A nanobody against a helical surface of a phasin

The phasin protein of Insolitispirillum peregrinum presents a helical surface where aromatic rings lie among acidic and basic side chains. A binder has to cover the nonpolar parts while compensating each polar group for the water it loses.

Target sequence: MSDIDLQDLSKAELIALIQRNIPFFRPTHLLEVRINTLERKATAAFDAYVCASKRSRDAAQPLQQAWAAFRSEGSPAALETATKKQLEWDTAHTEANKHYAQYTRLENAAHQLRTKLLTL

Starting nanobody: QVQLVESGGGLVQAGGSLRLSCAASGRSLRHYSVAWFRQAPGKEREFVAAVLVDGSIYYADSVKGRFTISRDNAKNTVFLQMNSLKPEDTAVYYCAAKQYNDDNLSESSFDYWGQGTQVTVSS

Modelled complex:
């Protein structure tokens, strides 16, 4: 069955197509679709975590250097620079934590469904 | 939650090569930083090599140029190719994993450990 454009079908035709094909849909197919959706979203969250955590890691040495300069100079300009670098690190770190938490929720949900699928 | 099993150890002559495998089950290694550690008899466990989740790779100075760590996500396995082996490379080799993307390579930063595989290099 190739090249059917579902957008060209009326509502009644779509319902009939679905009804004619109901015997070929299995409960495990819907569960597999849900699992695959969760895993794709988890991978996206993990990739975002890797990006944000690399920003945080790359910012660590400049942040350390900025605070060392402030401790040595004590100037308002050195404080402003250190504070800005601290905010940059904090922002990336917080974003990384949020993405990791999202990844964990999605991965655990997918894992639970895969365990259920194996028992069916 | 991830379980690690090392394999590929054995007896080899000095100058020889071995390839160690760290196979994972339970979870995908794609989302883990993985390291190899080793412990010779009577010595403390020491870092050998790591591949982080972001692809960064680290080696102990004593193995640079001789050992290569690699990741094969399709096989859910991390490999350690050991070339130009020396008697001082004799140890039990352990695979370790953590989920965090940081460059702390101390053994205490790794949460999951395999049981180890023996590598013996004869002179």
């Amino acid at each position: 069955m190739s090249d059917i454009d579902l957008q060209d079908l009326s509502k009644a035709e779509l319902i009939a197509l679905i009804q004619r094909n109901i015997p070929f849909f299995r409960p495990t197919h819907l569960l597999e679709v849900r699992i695959n959706t969760l895993e794709r979203k988890a991978t996206a969250a993990f990739d975002a975590y890797v990006c944000a955590s690399k920003r945080s890691r790359d910012a660590a040495q400049p942040l350390q250097q900025a605070w060392a300069a402030f401790r040595s100079e004590g100037s308002p300009a050195a404080l402003e620079t250190a504070t800005k670098k601290q905010l940059e690190w904090d922002t990336a770190h917080t974003e990384a934590n949020k993405h990791y938490a999202q990844y964990t929720r999605l991965e655990n949900a997918a894992h639970q469904l895969r365990t259920k699928l194996l028992t069916l | 939650q991830v379980q690690l099993v090392e394999s590929g150890g054995g007896l080899v002559q000095a100058g020889g090569s071995l390839r160690l495998s760290c196979a994972a089950s339970g979870r995908s290694l794609r989302h883990y930083s993985v390291a190899w550690f080793r412990q010779a008899p009577g010595k403390e466990r020491e870092f050998v090599a790591a591949v982080l989740v972001d692809g960064s790779i680290y080696y102990a100075d004593s193995v640079k140029g001789r050992f290569t760590i690699s990741r094969d996500n399709a096989k859910n396995t991390v490999f350690l190719q050991m070339n130009s082996l020396k008697p001082e490379d004799t140890a039990v080799y352990y695979c370790a994993a953590k989920q965090y993307n940081d460059d702390n390579l101390s053994e205490s930063s790794f949460d999951y450990w395999g049981q180890g595989t023996q590598v013996t290099v004869s002179s």

Numbering is sequential along each chain and follows no antibody scheme. All structures and outcomes are computed, so each change in binding is a prediction rather than a measurement.

In the starting design, CDR1 residues R27 and R30 form salt bridges with target E107 and D47, and H31 rests against target F46 and Y103. In CDR2, V53 also meets target F46, and D54 pairs with target R57. In CDR3, Y100 lies against the target's own Y100, N101 engages target Y49, S53 and R57, and D103 leans on that arginine.

The first variant carries L52D in CDR2, and its predicted affinity is lower. The leucine only grazes target R57, and with aspartate the complex cannot be modelled reliably. A nearby arginine is apparently not enough to make an acid useful.

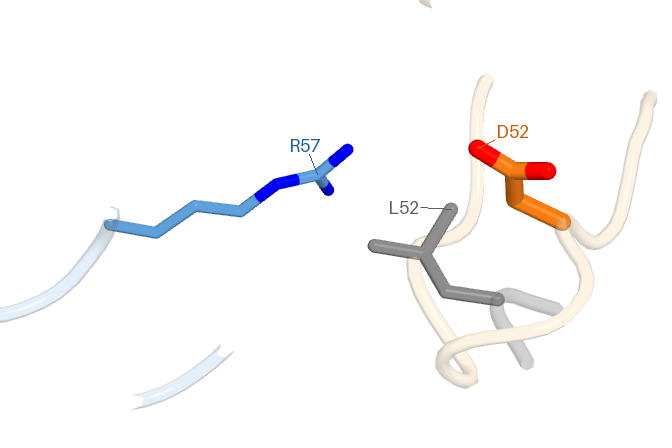
L52D beside target R57, with the old side chain in gray, the new one in orange and the target in blue. The close-ups each come from a single predicted structure, whose polar contacts are dashed; the discussion ignores those that don't recur across predictions.

With N101F in CDR3, the modelled interaction gets weaker. Asparagine lies against target Y49, makes a backbone hydrogen bond to it, and hydrogen-bonds to target S53 and R57. The variant's placement is uncertain, but a phenyl ring cannot supply an amide's hydrogen bonds.

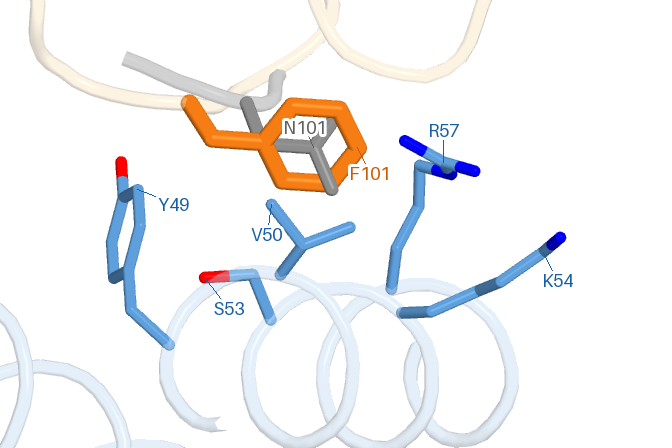
N101F among target Y49, V50, S53, K54 and R57.

D54W in CDR2 is disfavored by the calculation. No dependable structure emerges, though the likely cost is the salt bridge to target R57, which a neutral indole cannot form.

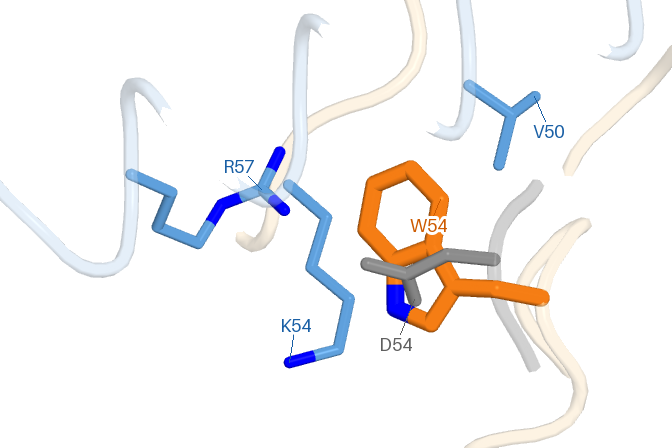
D54W with target V50, K54 and R57.

Combining N101F with D103E in CDR3 is expected to reduce affinity. Both original residues touch target R57, and without a trustworthy pose the loss cannot be divided between them.

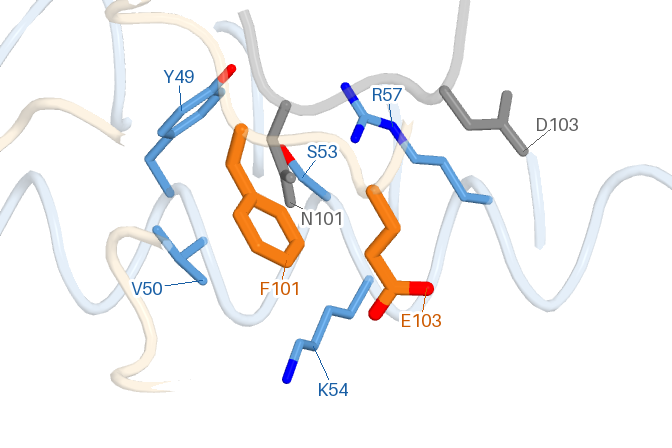
N101F and D103E near target Y49, S53 and R57.

D103E alone is inferior by the score. Aspartate rests against target R57, and glutamate keeps the charge while adding a methylene. Its contacts are unresolved, but the result suggests that reach matters here.

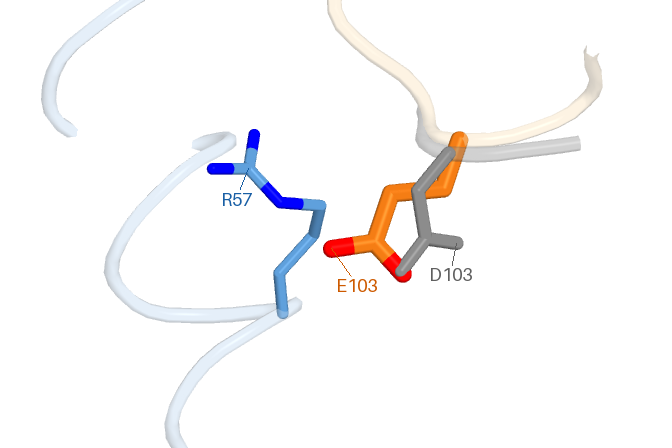
D103E beside target R57.

Predicted affinity is lower for Q99L in CDR3. Glutamine merely brushes target Y49, Y100 and Y103, and the leucine variant cannot be placed with confidence, so the contacts do not explain the loss.

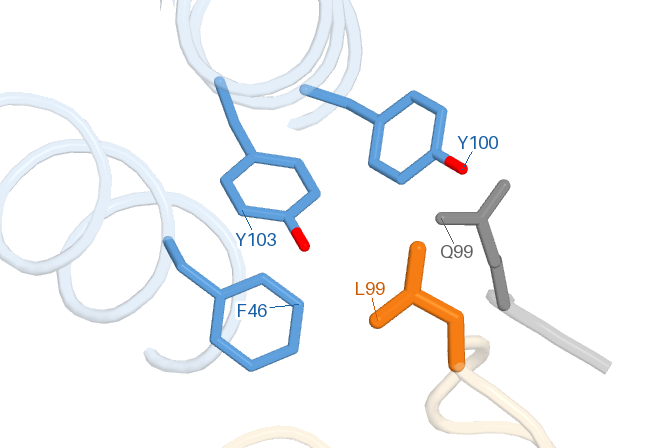
Q99L with target F46, Y100 and Y103.

The CDR2 pair D54G and S56R weakens the modelled interaction. Glycine removes the salt bridge to target R57, while arginine puts a positive charge where serine lightly touched that same residue. Either could hurt, and the variant's geometry is unsettled.

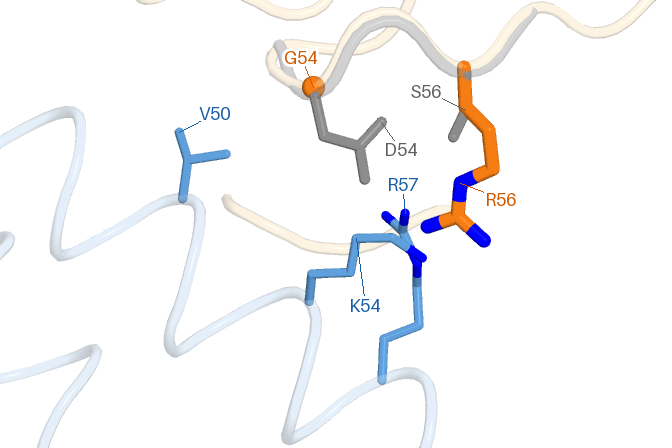
D54G and S56R laid onto the earlier design's pose, with target V50, K54 and R57.

D54I is expected to reduce affinity. It too removes the partner of target R57 and yields no reliable pose. The variants with tryptophan, glycine and isoleucine here all lack the carboxylate, which points to charge more than size.

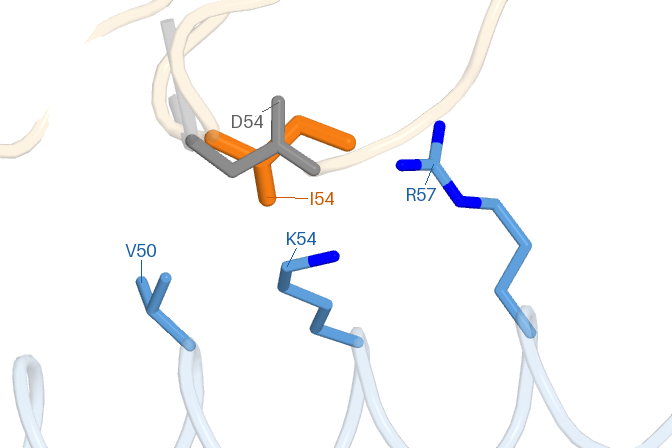
D54I with target V50, K54 and R57.

The calculation disfavors H31S in CDR1. Histidine lies against target F46 and Y103, and serine is probably too small to cover these rings, although its own contacts remain unknown.

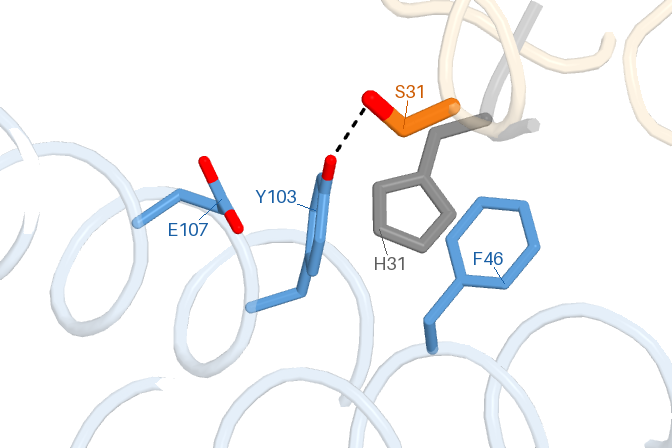
H31S with target F46, Y103 and E107.

N101L gives lower predicted affinity. Leucine resembles asparagine in shape, but its side chain cannot hydrogen-bond to target S53 or R57. The complex is poorly defined, so the need for polarity is an inference. The starting nanobody remains the best design so far.

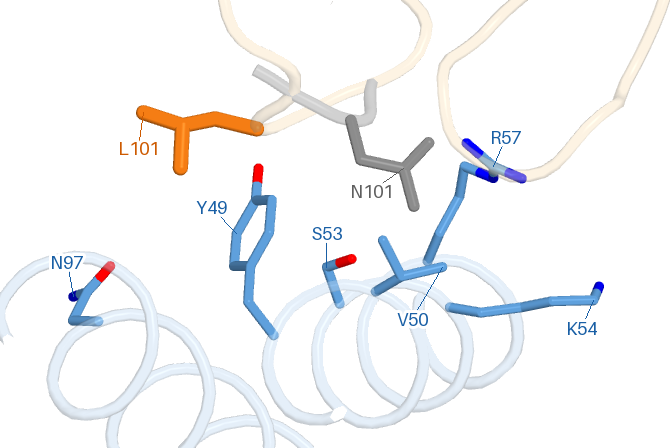
N101L laid onto the earlier design's pose, near target Y49, S53 and R57.

With S56D in CDR2, the modelled interaction gets stronger. Serine scarcely reached target R57, whereas aspartate forms salt bridges with both K54 and R57, about one helical turn apart on the target. Binder N101 loses a hydrogen bond to R57, a cost that the new ion pairs seem to outweigh. This variant becomes the best design so far.

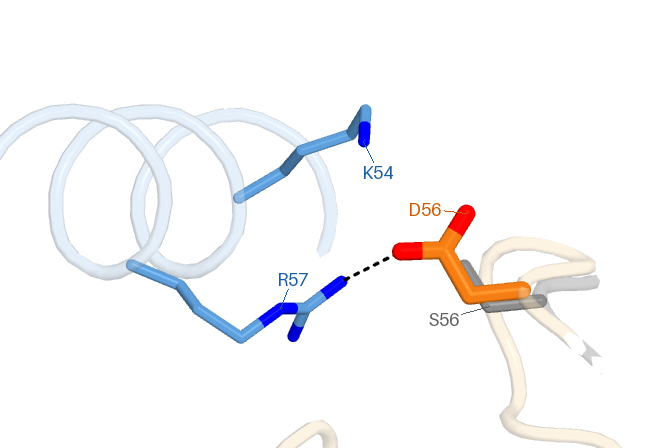
S56D with target K54 and R57.

On that background, D56Y is inferior by the score. The tyrosine variant has no well-defined binding mode, and a neutral phenol cannot keep the salt bridges to target K54 and R57, which plausibly explains the result.

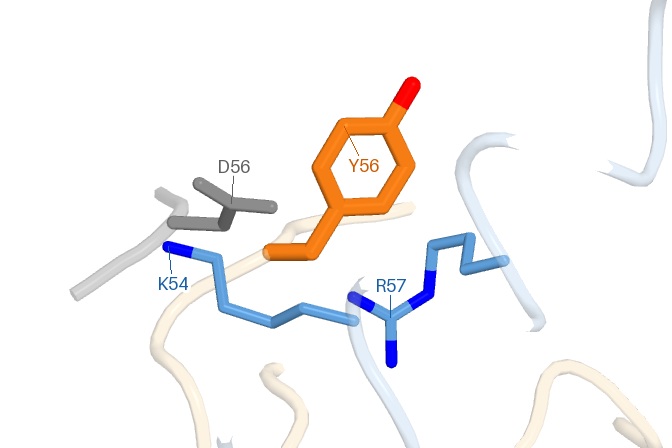
D56Y with target K54 and R57.

N101F, now in the presence of binder D56, again lowers predicted affinity. This time the ring can be placed, lying against target Y49, S53, K54 and R57. The backbone hydrogen bond to Y49 survives, but a backbone bond to R57 and the bond to S53 disappear. Elsewhere, binder R27 gains contacts with target N108 and H111, and binder H31 a hydrogen bond to target Y103. However, binder R30 and D54 lose their salt bridges, and binder V53 leaves target V50. The added packing appears not to repay the lost polar pairs.

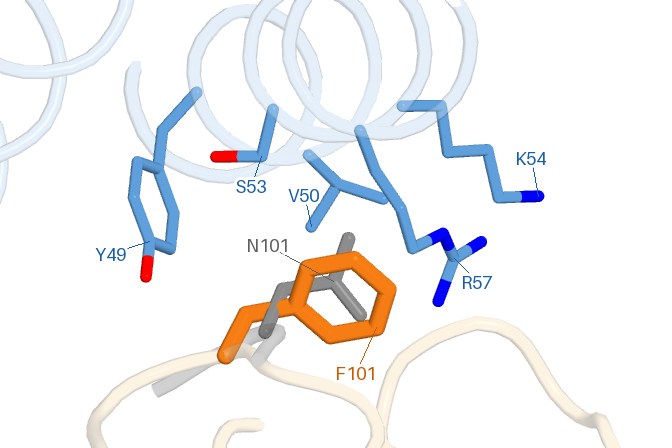
N101F among target Y49, V50, S53, K54 and R57.

L52I in CDR2 is disfavored by the calculation. Both isomers only skim target R57. Binder R27 and H31 gain contacts with target H111 and Y103, respectively, while binder D103 parts from R57. These mixed shifts offer no clear explanation, and leucine stays.

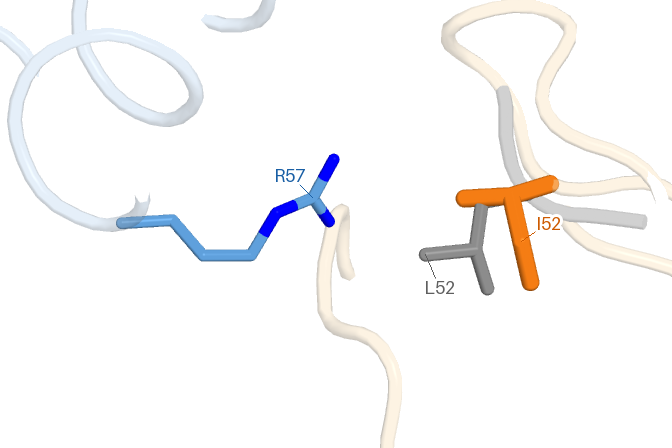
L52I beside target R57.

Q99P in CDR3 is expected to enhance affinity. In the best design so far, glutamine hydrogen-bonds to target Y103; proline instead makes a backbone hydrogen bond to target Y100. Binder H31 picks up a hydrogen bond to Y103, while binder V53 loses touch with target V50. Proline restricts the backbone and may hold the loop in a suitable shape, as leucine would not. Q99P is carried forward with S56D.

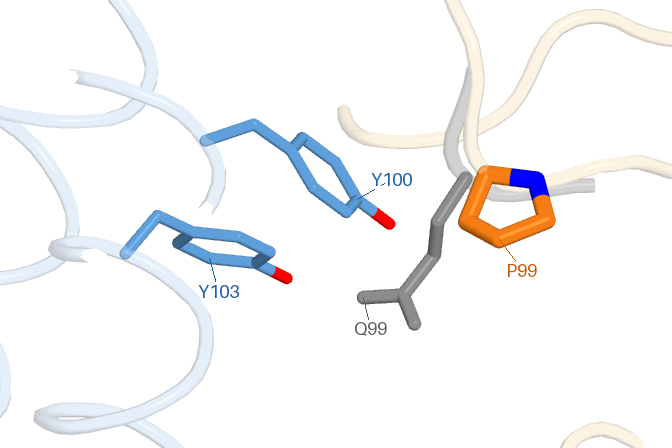
Q99P with target Y100 and Y103.

When D56N in CDR2 accompanies D103Y in CDR3, the modelled interaction gets much weaker. Asparagine cancels the charge that paired with target K54 and R57, and tyrosine replaces a second acid next to R57. No credible pose results. Withdrawing two negative charges from this basic patch is a likely cause, but neither replacement is tested alone.

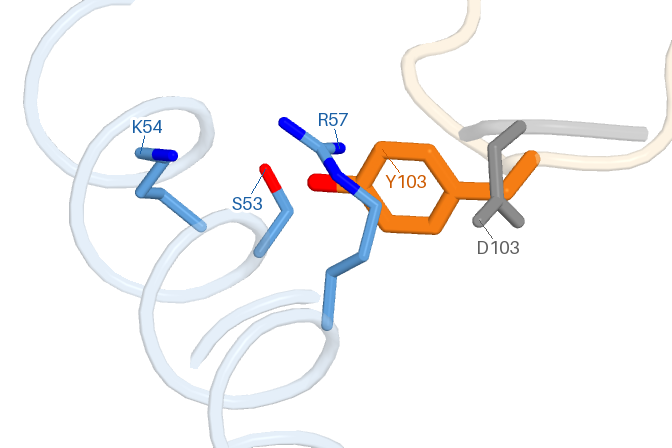
D103Y laid onto the earlier design's pose, with target S53, K54 and R57.

For H31F in CDR1 together with S109E in CDR3, predicted affinity is much higher. Phenylalanine keeps the contact with target F46 but gives up histidine's packing and hydrogen bond with target Y103. Binder R27 now hydrogen-bonds to that tyrosine, and binder V53 returns to target V50. Neither serine nor glutamate at position 109 makes a lasting target contact. A less polar ring may suit F46, and glutamate may act through longer-range electrostatics, but the gain can be credited only to the pair. Both replacements are kept.

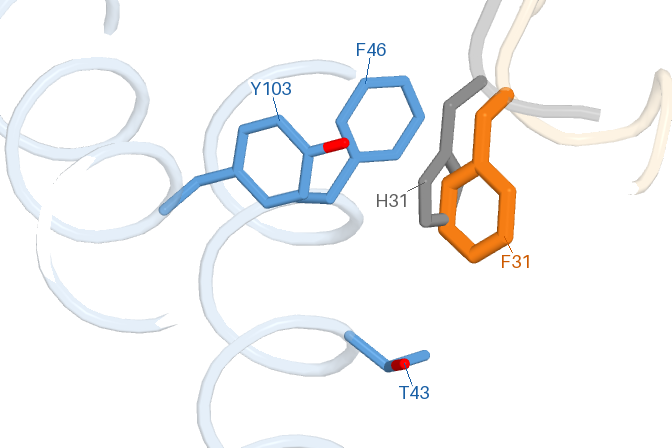
H31F with target T43, F46 and Y103.

The best design overall carries H31F, S56D, Q99P and S109E. It is far superior to the starting nanobody by the score, and its interface is predicted with confidence.

Final sequence: QVQLVESGGGLVQAGGSLRLSCAASGRSLRFYSVAWFRQAPGKEREFVAAVLVDGDIYYADSVKGRFTISRDNAKNTVFLQMNSLKPEDTAVYYCAAKPYNDDNLSESEFDYWGQGTQVTVSS

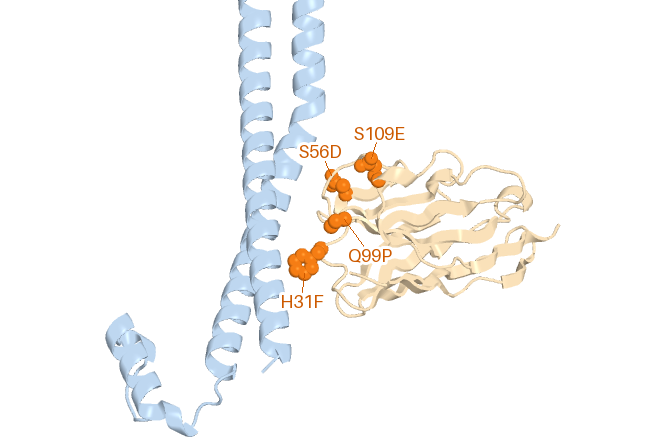
The whole final complex, with the target in pale blue, the binder in pale orange and the side chains that differ from the start as orange spheres.

The predictions favor a binder that meets target K54 and R57 with short acidic side chains. Aspartates at binder positions 54 and 56 supply the salt bridges, even though the latter sits near the like charge of target D58, and aspartate is preferred to glutamate at 103. Binder position 101 is best served by asparagine, which makes hydrogen bonds along the helix from target Y49 to R57.

Over the aromatic part of the site, the favored design sets F31 and V53 against target F46, and P99 and Y100 against target Y100. The support for F31 comes only in company with binder E109. Binder R27 and R30 pair with target E107 and D47, although no variant tests them. The calculations argue against removing the acids that face the basic patch, putting a hydrophobic side chain at binder position 101, shrinking position 31 to serine, or exchanging L52 for aspartate or isoleucine.